# Designing a minibinder for a Bacteroidota acyl carrier protein

Target, acyl carrier protein from Bacteroidota: MENIKTDLINILKKYTLAKDVWKNFNENSSIISDLKINSARIVDIVIDLEEKYDIEITDEELEKLTCFKDIVKLIDSKIN

Starting binder: MSEEEIERLLRRNARLFIGIYQIFRRFARENGLSKEERRELKRELREIIEEDALTDEEFIEIVESQ

Predicted structure:
């Protein structure tokens, strides 16, 4: 769980446009609104996650992903 | 428009590119594309995003509009 959080933060930092958004980061931070990651680059995050964990994320699962905590839970469910 | 509504619209836009990737992933799997072939196709998708998708500047304007 904690290594998933660390790995996800490192992936998200690749796409964060302004690093100061991490000052107020918490588990409920929205990927688009709070971390200000360009919505067009969300597919890159999906690709990175699928490659890192050797998983497939479905359309239905993606619809439920809005914040950091949701992504951690999804990854955890797919590998454990 | 509220922040929540803007985020919802931006997520809908993101799903277009994810949908294209998922169709491509299915095609690659069904046709047995090599790892190198899959990597090249992913690179091409990223190029399309950089050329035709919402730019970082446009995205920032939308989420920070005043």
């Amino acid at each position: 769980m904690e290594n998933i959080k660390t790995d996800l933060i490192n992936i998200l930092k690749k796409y964060t446009l302004a690093k100061d958004v991490w000052k107020n980061f918490n588990e409920n931070s929205s990927i688009i609104s709070d971390l200000k990651i360009n919505s067009a680059r969300i597919v890159d995050i999906v690709i990175d996650l699928e490659e890192k964990y050797d998983i497939e994320i479905t359309d239905e699962e993606l619809e439920k992903l809005t914040c950091f905590k949701d992504i951690v839970k999804l990854i955890d469910s797919k590998i454990n | 428009m509220s922040e929540e509504e803007i985020e919802r619209l931006l997520r809908r836009n993101a799903r277009l590119f994810i949908g294209i990737y998922q169709i491509f992933r299915r095609f690659a799997r069904e046709n047995g594309l090599s790892k190198e072939e899959r990597r090249e196709l992913k690179r091409e998708l990223r190029e399309i995003i950089e050329e035709d998708a919402l730019t970082d500047e446009e995205f920032i304007e939308i989420v920070e509009s005043q």

Every structure here is modelled, and every verdict on binding is a prediction drawn from the modelled interface, not a measurement.

## Helix 1 and the loop before helix 3

Trial 1: What does Y to I at position 21, in binder helix 1, do?

Result: Predicted affinity falls sharply. Y21 lies against target V43, I47 and E50 and hydrogen-bonds to E50. Isoleucine lacks both the ring and the hydroxyl, which may explain the fall, though the variant cannot be placed reliably.

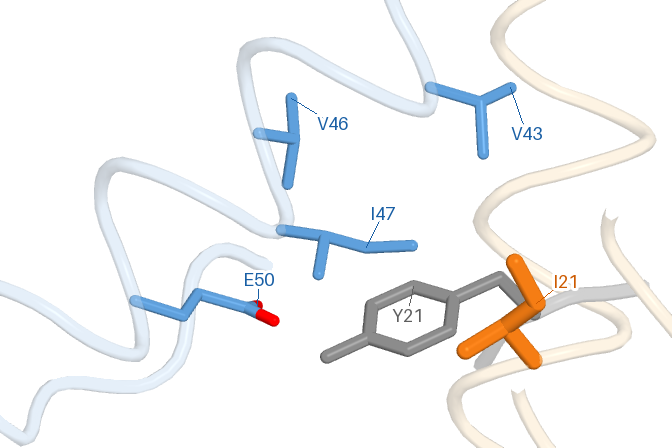
Y to I at position 21 beside target V43, V46, I47 and E50, with the old side chain gray, the new one orange and target residues blue. These views use one predicted model apiece and draw its polar contacts as dashes; some don't hold up in repeat predictions, and the text doesn't count them.

Trial 2: How does L to P at position 54, in the binder's loop, fare?

Result: The variant is predicted to bind more weakly. The backbone hydrogen bond to target N38 survives, but binder F17 loses contact with target A40. Proline's rigid ring may strain the loop.

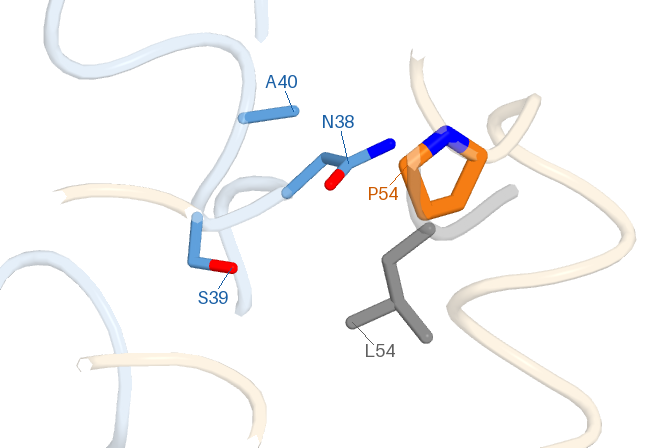
L to P at position 54, with target N38, S39 and A40.

Trial 3: What about Y to F at position 21?

Result: This replacement is expected to reduce affinity, and its pose is uncertain. Phenylalanine keeps the ring but cannot hydrogen-bond to target E50. Since isoleucine fares worse still, both ring and hydroxyl probably contribute.

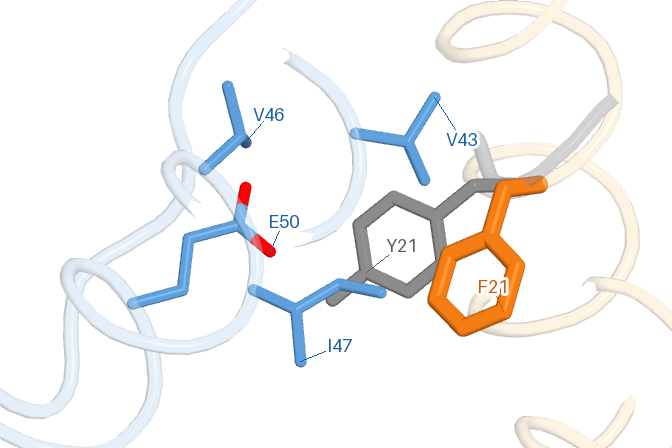
Y to F at position 21, with target V43, V46, I47 and E50.

Trial 4: What follows from R to E at position 11, in helix 1?

Result: Predicted affinity rises, and this becomes the best design so far. R11 rests against target I32 and T66, whereas E11 makes no lasting contact. Binder N13 gains hydrogen bonds to target N38 and S39, and binder Q22 settles against target D59, while binder E7 and L10 lose contacts. The benefit may come from this reseating of the helix.

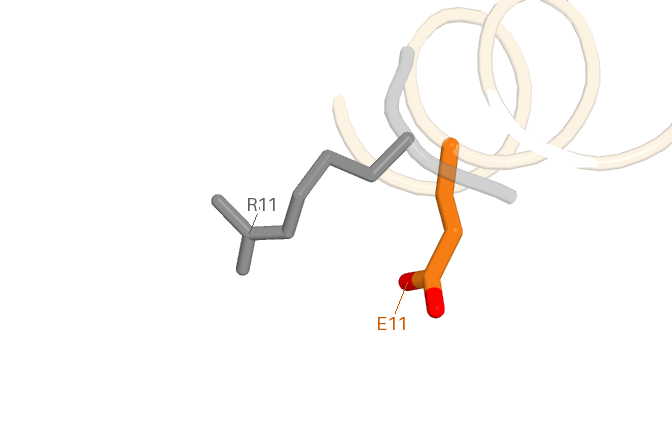
R to E at position 11, with the old binder laid onto the new pose and no target residue close enough to draw.

## Helix 3, the loop and the acidic patch

Trial 5: With E11 carried forward, what does E to M at position 64, in helix 3, do?

Result: The design is much less likely to bind, by the model. E64 forms a salt bridge with target K36, while uncharged methionine finds no stable partner. The bridge from binder R29 to target E56 also disappears, so lost charge pairing is a plausible cause.

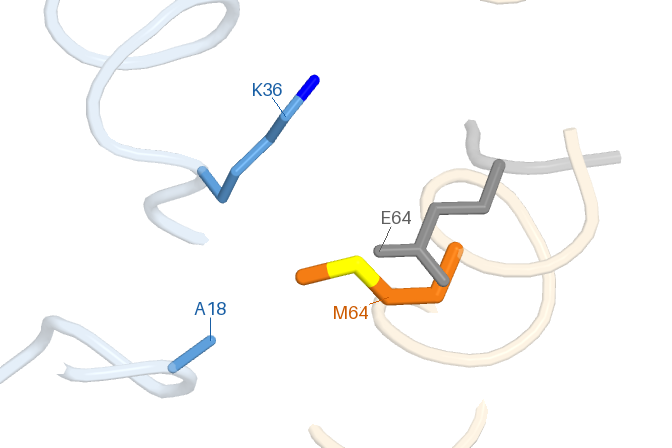
E to M at position 64, with target A18 and K36.

Trial 6: How does L to H at position 54 compare with the best design so far?

Result: Predicted affinity falls. The backbone hydrogen bond to target N38 goes, and binder I18 and L45 lose contact with target V43. The more polar histidine may support the loop less well than leucine.

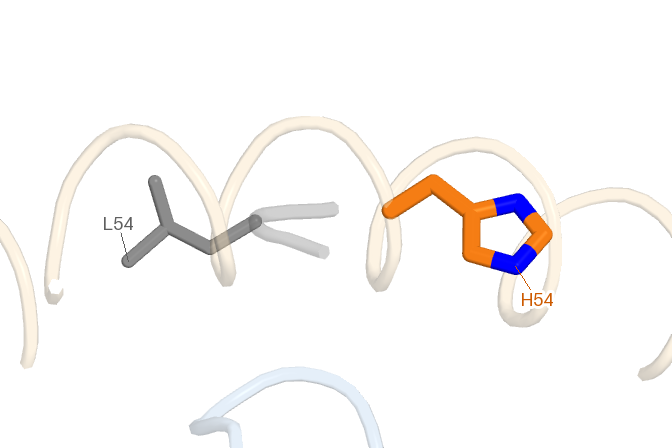
L to H at position 54, with the old binder laid onto the new pose and no target residue close enough to draw.

Trial 7: What comes of R to Y at position 25, in helix 1?

Result: The variant is predicted to bind far more weakly, with no trustworthy pose. R25 forms salt bridges with target E56 and D59 and hydrogen-bonds to the backbone of target I57. Neutral tyrosine probably cannot stand in for a positive charge at this acidic patch.

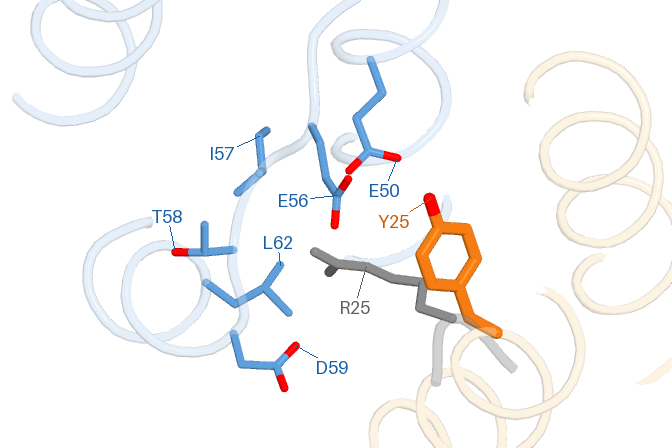
R to Y at position 25, laid onto the earlier design's pose, with target E50, E56, I57, T58, D59 and L62.

Trial 8: And L to V at position 54?

Result: Predicted affinity drops steeply. The backbone bond to target N38 remains, although binder N13 loses its own bond to that residue. The contacts do not explain so large a drop. With proline, histidine and valine all trailing, leucine's particular shape may help organize the loop.

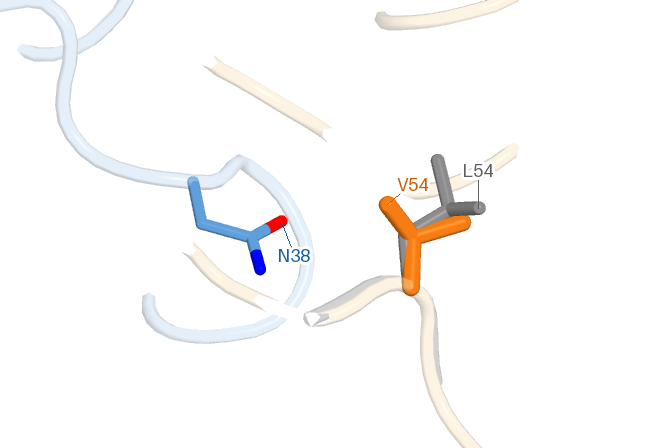
L to V at position 54, with target N38.

## Around target I32, N38 and S39

Trial 9: What happens with F to M at position 59, in helix 3?

Result: Predicted affinity is about unchanged, and F59 stays. Its ring sits against target I32, I37 and N38, whereas methionine only grazes target S39. New contacts from binder L10, A14 and I18 may offset the losses.

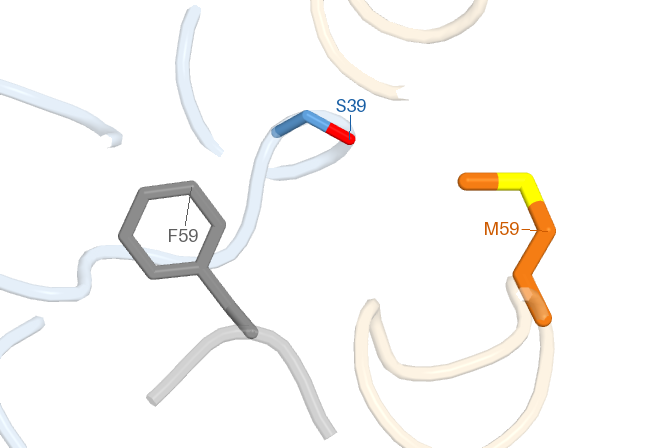
F to M at position 59, with target S39 and the old binder laid onto the new pose.

Trial 10: What about F to L at the same position?

Result: This replacement is expected to enhance affinity and gives the new best design so far. L59 has no persistent target contact, but binder A14 gains packing against target S39 and I42, and binder F17 against target V43, while some other contacts go. The ring at 59 seems dispensable, and leucine may let helix 1 settle better than methionine does.

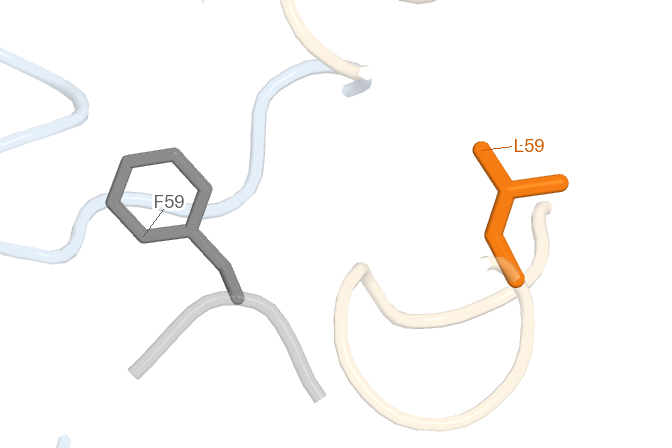
F to L at position 59, with the old binder laid onto the new pose and no target residue close enough to draw.

Trial 11: With E11 and L59 in place, how does L to V at position 10, in helix 1, fare?

Result: The design is less likely to bind, by the model. Both side chains touch target I32, though the shorter valine may fit less snugly. Binder R46 also comes near target K14, a like charge that could repel it.

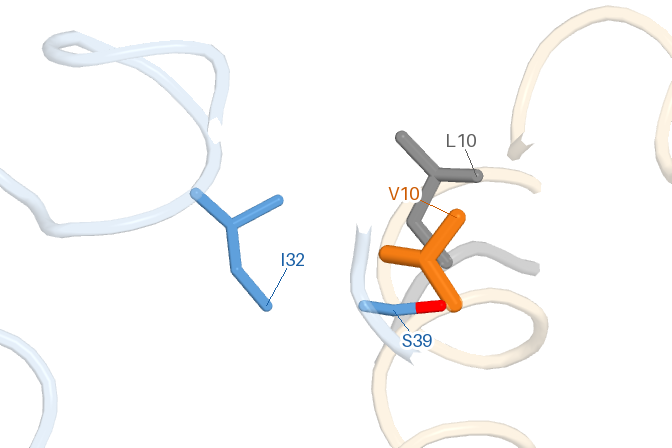
L to V at position 10, with target I32 and S39.

Trial 12: What does D to S at position 56, in helix 3, do?

Result: Predicted affinity falls a long way. D56 nestles against target N38 and S39, hydrogen-bonding to the backbone and side chain of S39. Serine merely brushes N38, and binder A14, F17 and I18 lose hydrophobic contacts, suggesting that the aspartate anchors the wider interface.

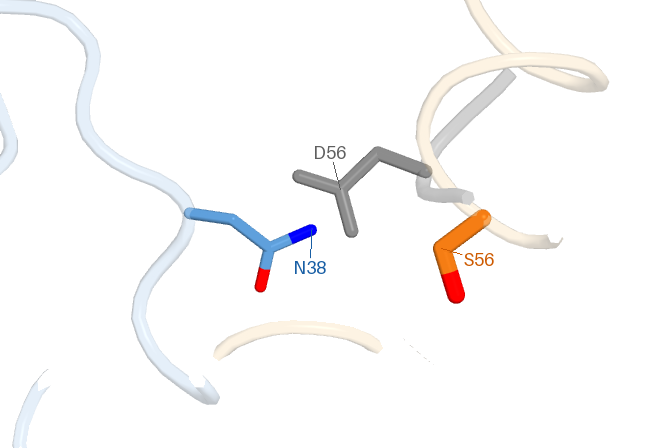
D to S at position 56, with target N38 and the old binder laid onto the new pose.

## Helix 2 and the surface near target A40

Trial 13: What is the effect of E to A at position 40, in binder helix 2?

Result: Predicted affinity holds roughly steady, and the replacement is not kept. Neither side chain makes sustained contact with the target. Binder R46 loses a hydrogen bond to the backbone of target D44, apparently at little cost.

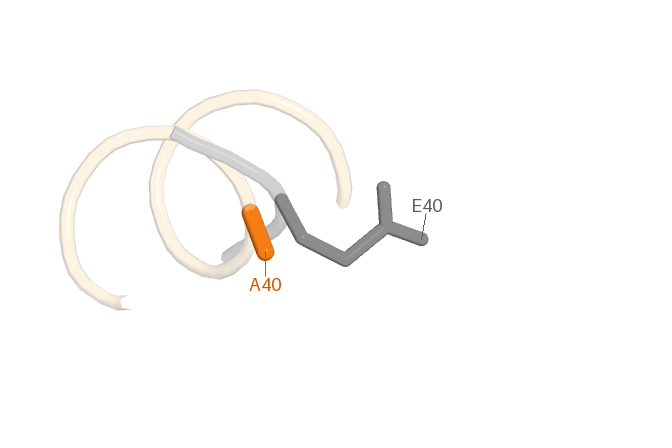
E to A at position 40, with no target residue close enough to draw.

Trial 14: How does F to N at position 17, in helix 1, turn out?

Result: It is expected to reduce affinity greatly. F17 covers target A40 and V43, while asparagine reaches only V43. A small polar amide is probably a poor match for this nonpolar surface.

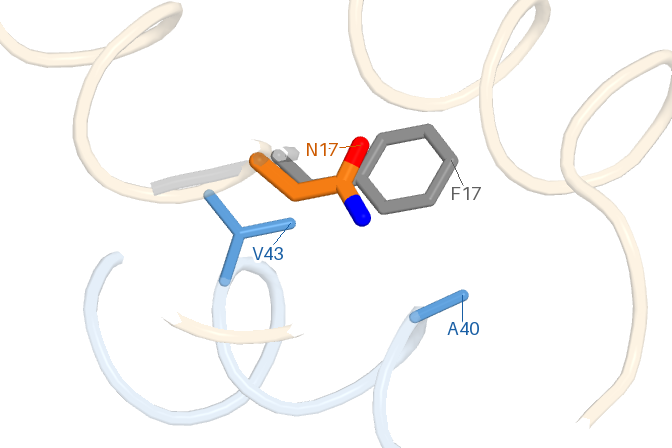
F to N at position 17, with target A40 and V43.

Trial 15: What follows from D to H at position 56?

Result: The variant is predicted to bind much more weakly. Like serine, histidine only skims target N38 and loses the bonds to target S39. That serine begins a target helix, where exposed backbone NH groups would plausibly favor aspartate's negative charge.

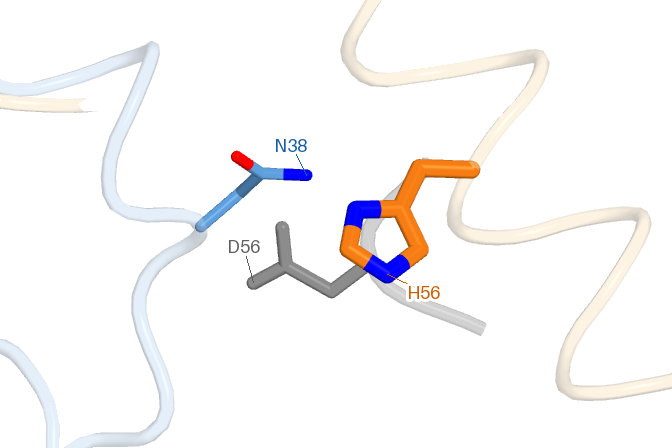
D to H at position 56, with target N38 and the old binder laid onto the new pose.

Trial 16: What does A to L at position 53, in the loop, do?

Result: Predicted affinity falls. A53 scarcely meets target A40, whereas leucine presses against target N38, A40 and R41. Binder I49 loses its contact with that alanine, so the added bulk may displace useful packing.

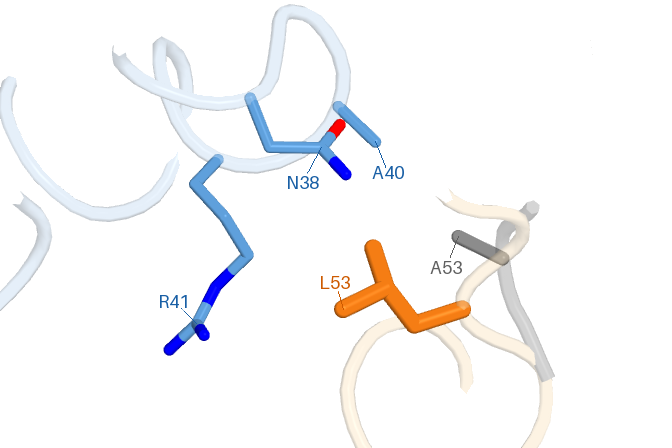
A to L at position 53, with target N38, A40 and R41.

## What the target wants from a binder

The best design overall carries R to E at position 11 and F to L at position 59. It has a confidently modelled interface and is predicted to bind far more tightly than the starting binder.

Final binder: MSEEEIERLLERNARLFIGIYQIFRRFARENGLSKEERRELKRELREIIEEDALTDEELIEIVESQ

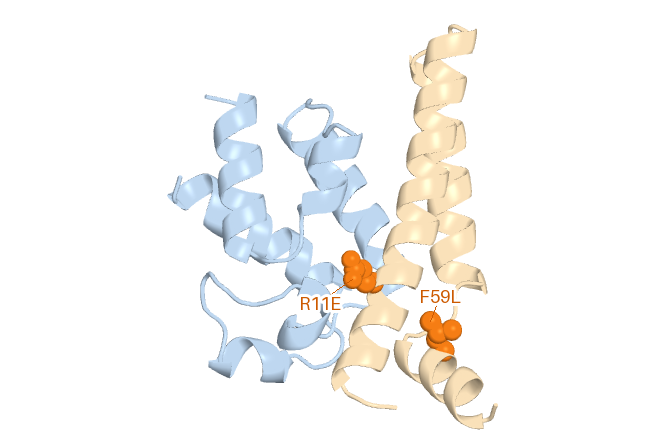
The whole final complex, with the target pale blue, the binder pale orange and the side chains that differ from the start as orange spheres.

The predictions favor a hydrophobic center, with binder F17 over target A40 and V43, and binder Y21 offering a ring to target V43 and I47 and a hydroxyl to target E50. Binder A14, I18 and I49 fill out this surface, and leucine beats valine at position 10, beside target I32.

Around that center, they favor positive R25 at target E50, E56 and D59, and negative D56 on the binder at target S39. Binder R29 and R46 add salt bridges, though neither is varied here.

The predictions also favor keeping binder E11, L54, L59 and E64, although none holds a steady target contact in the final model. They argue against removing the charge at 25, 56 or 64, losing the ring at 17 or 21, and crowding the loop with leucine at 53.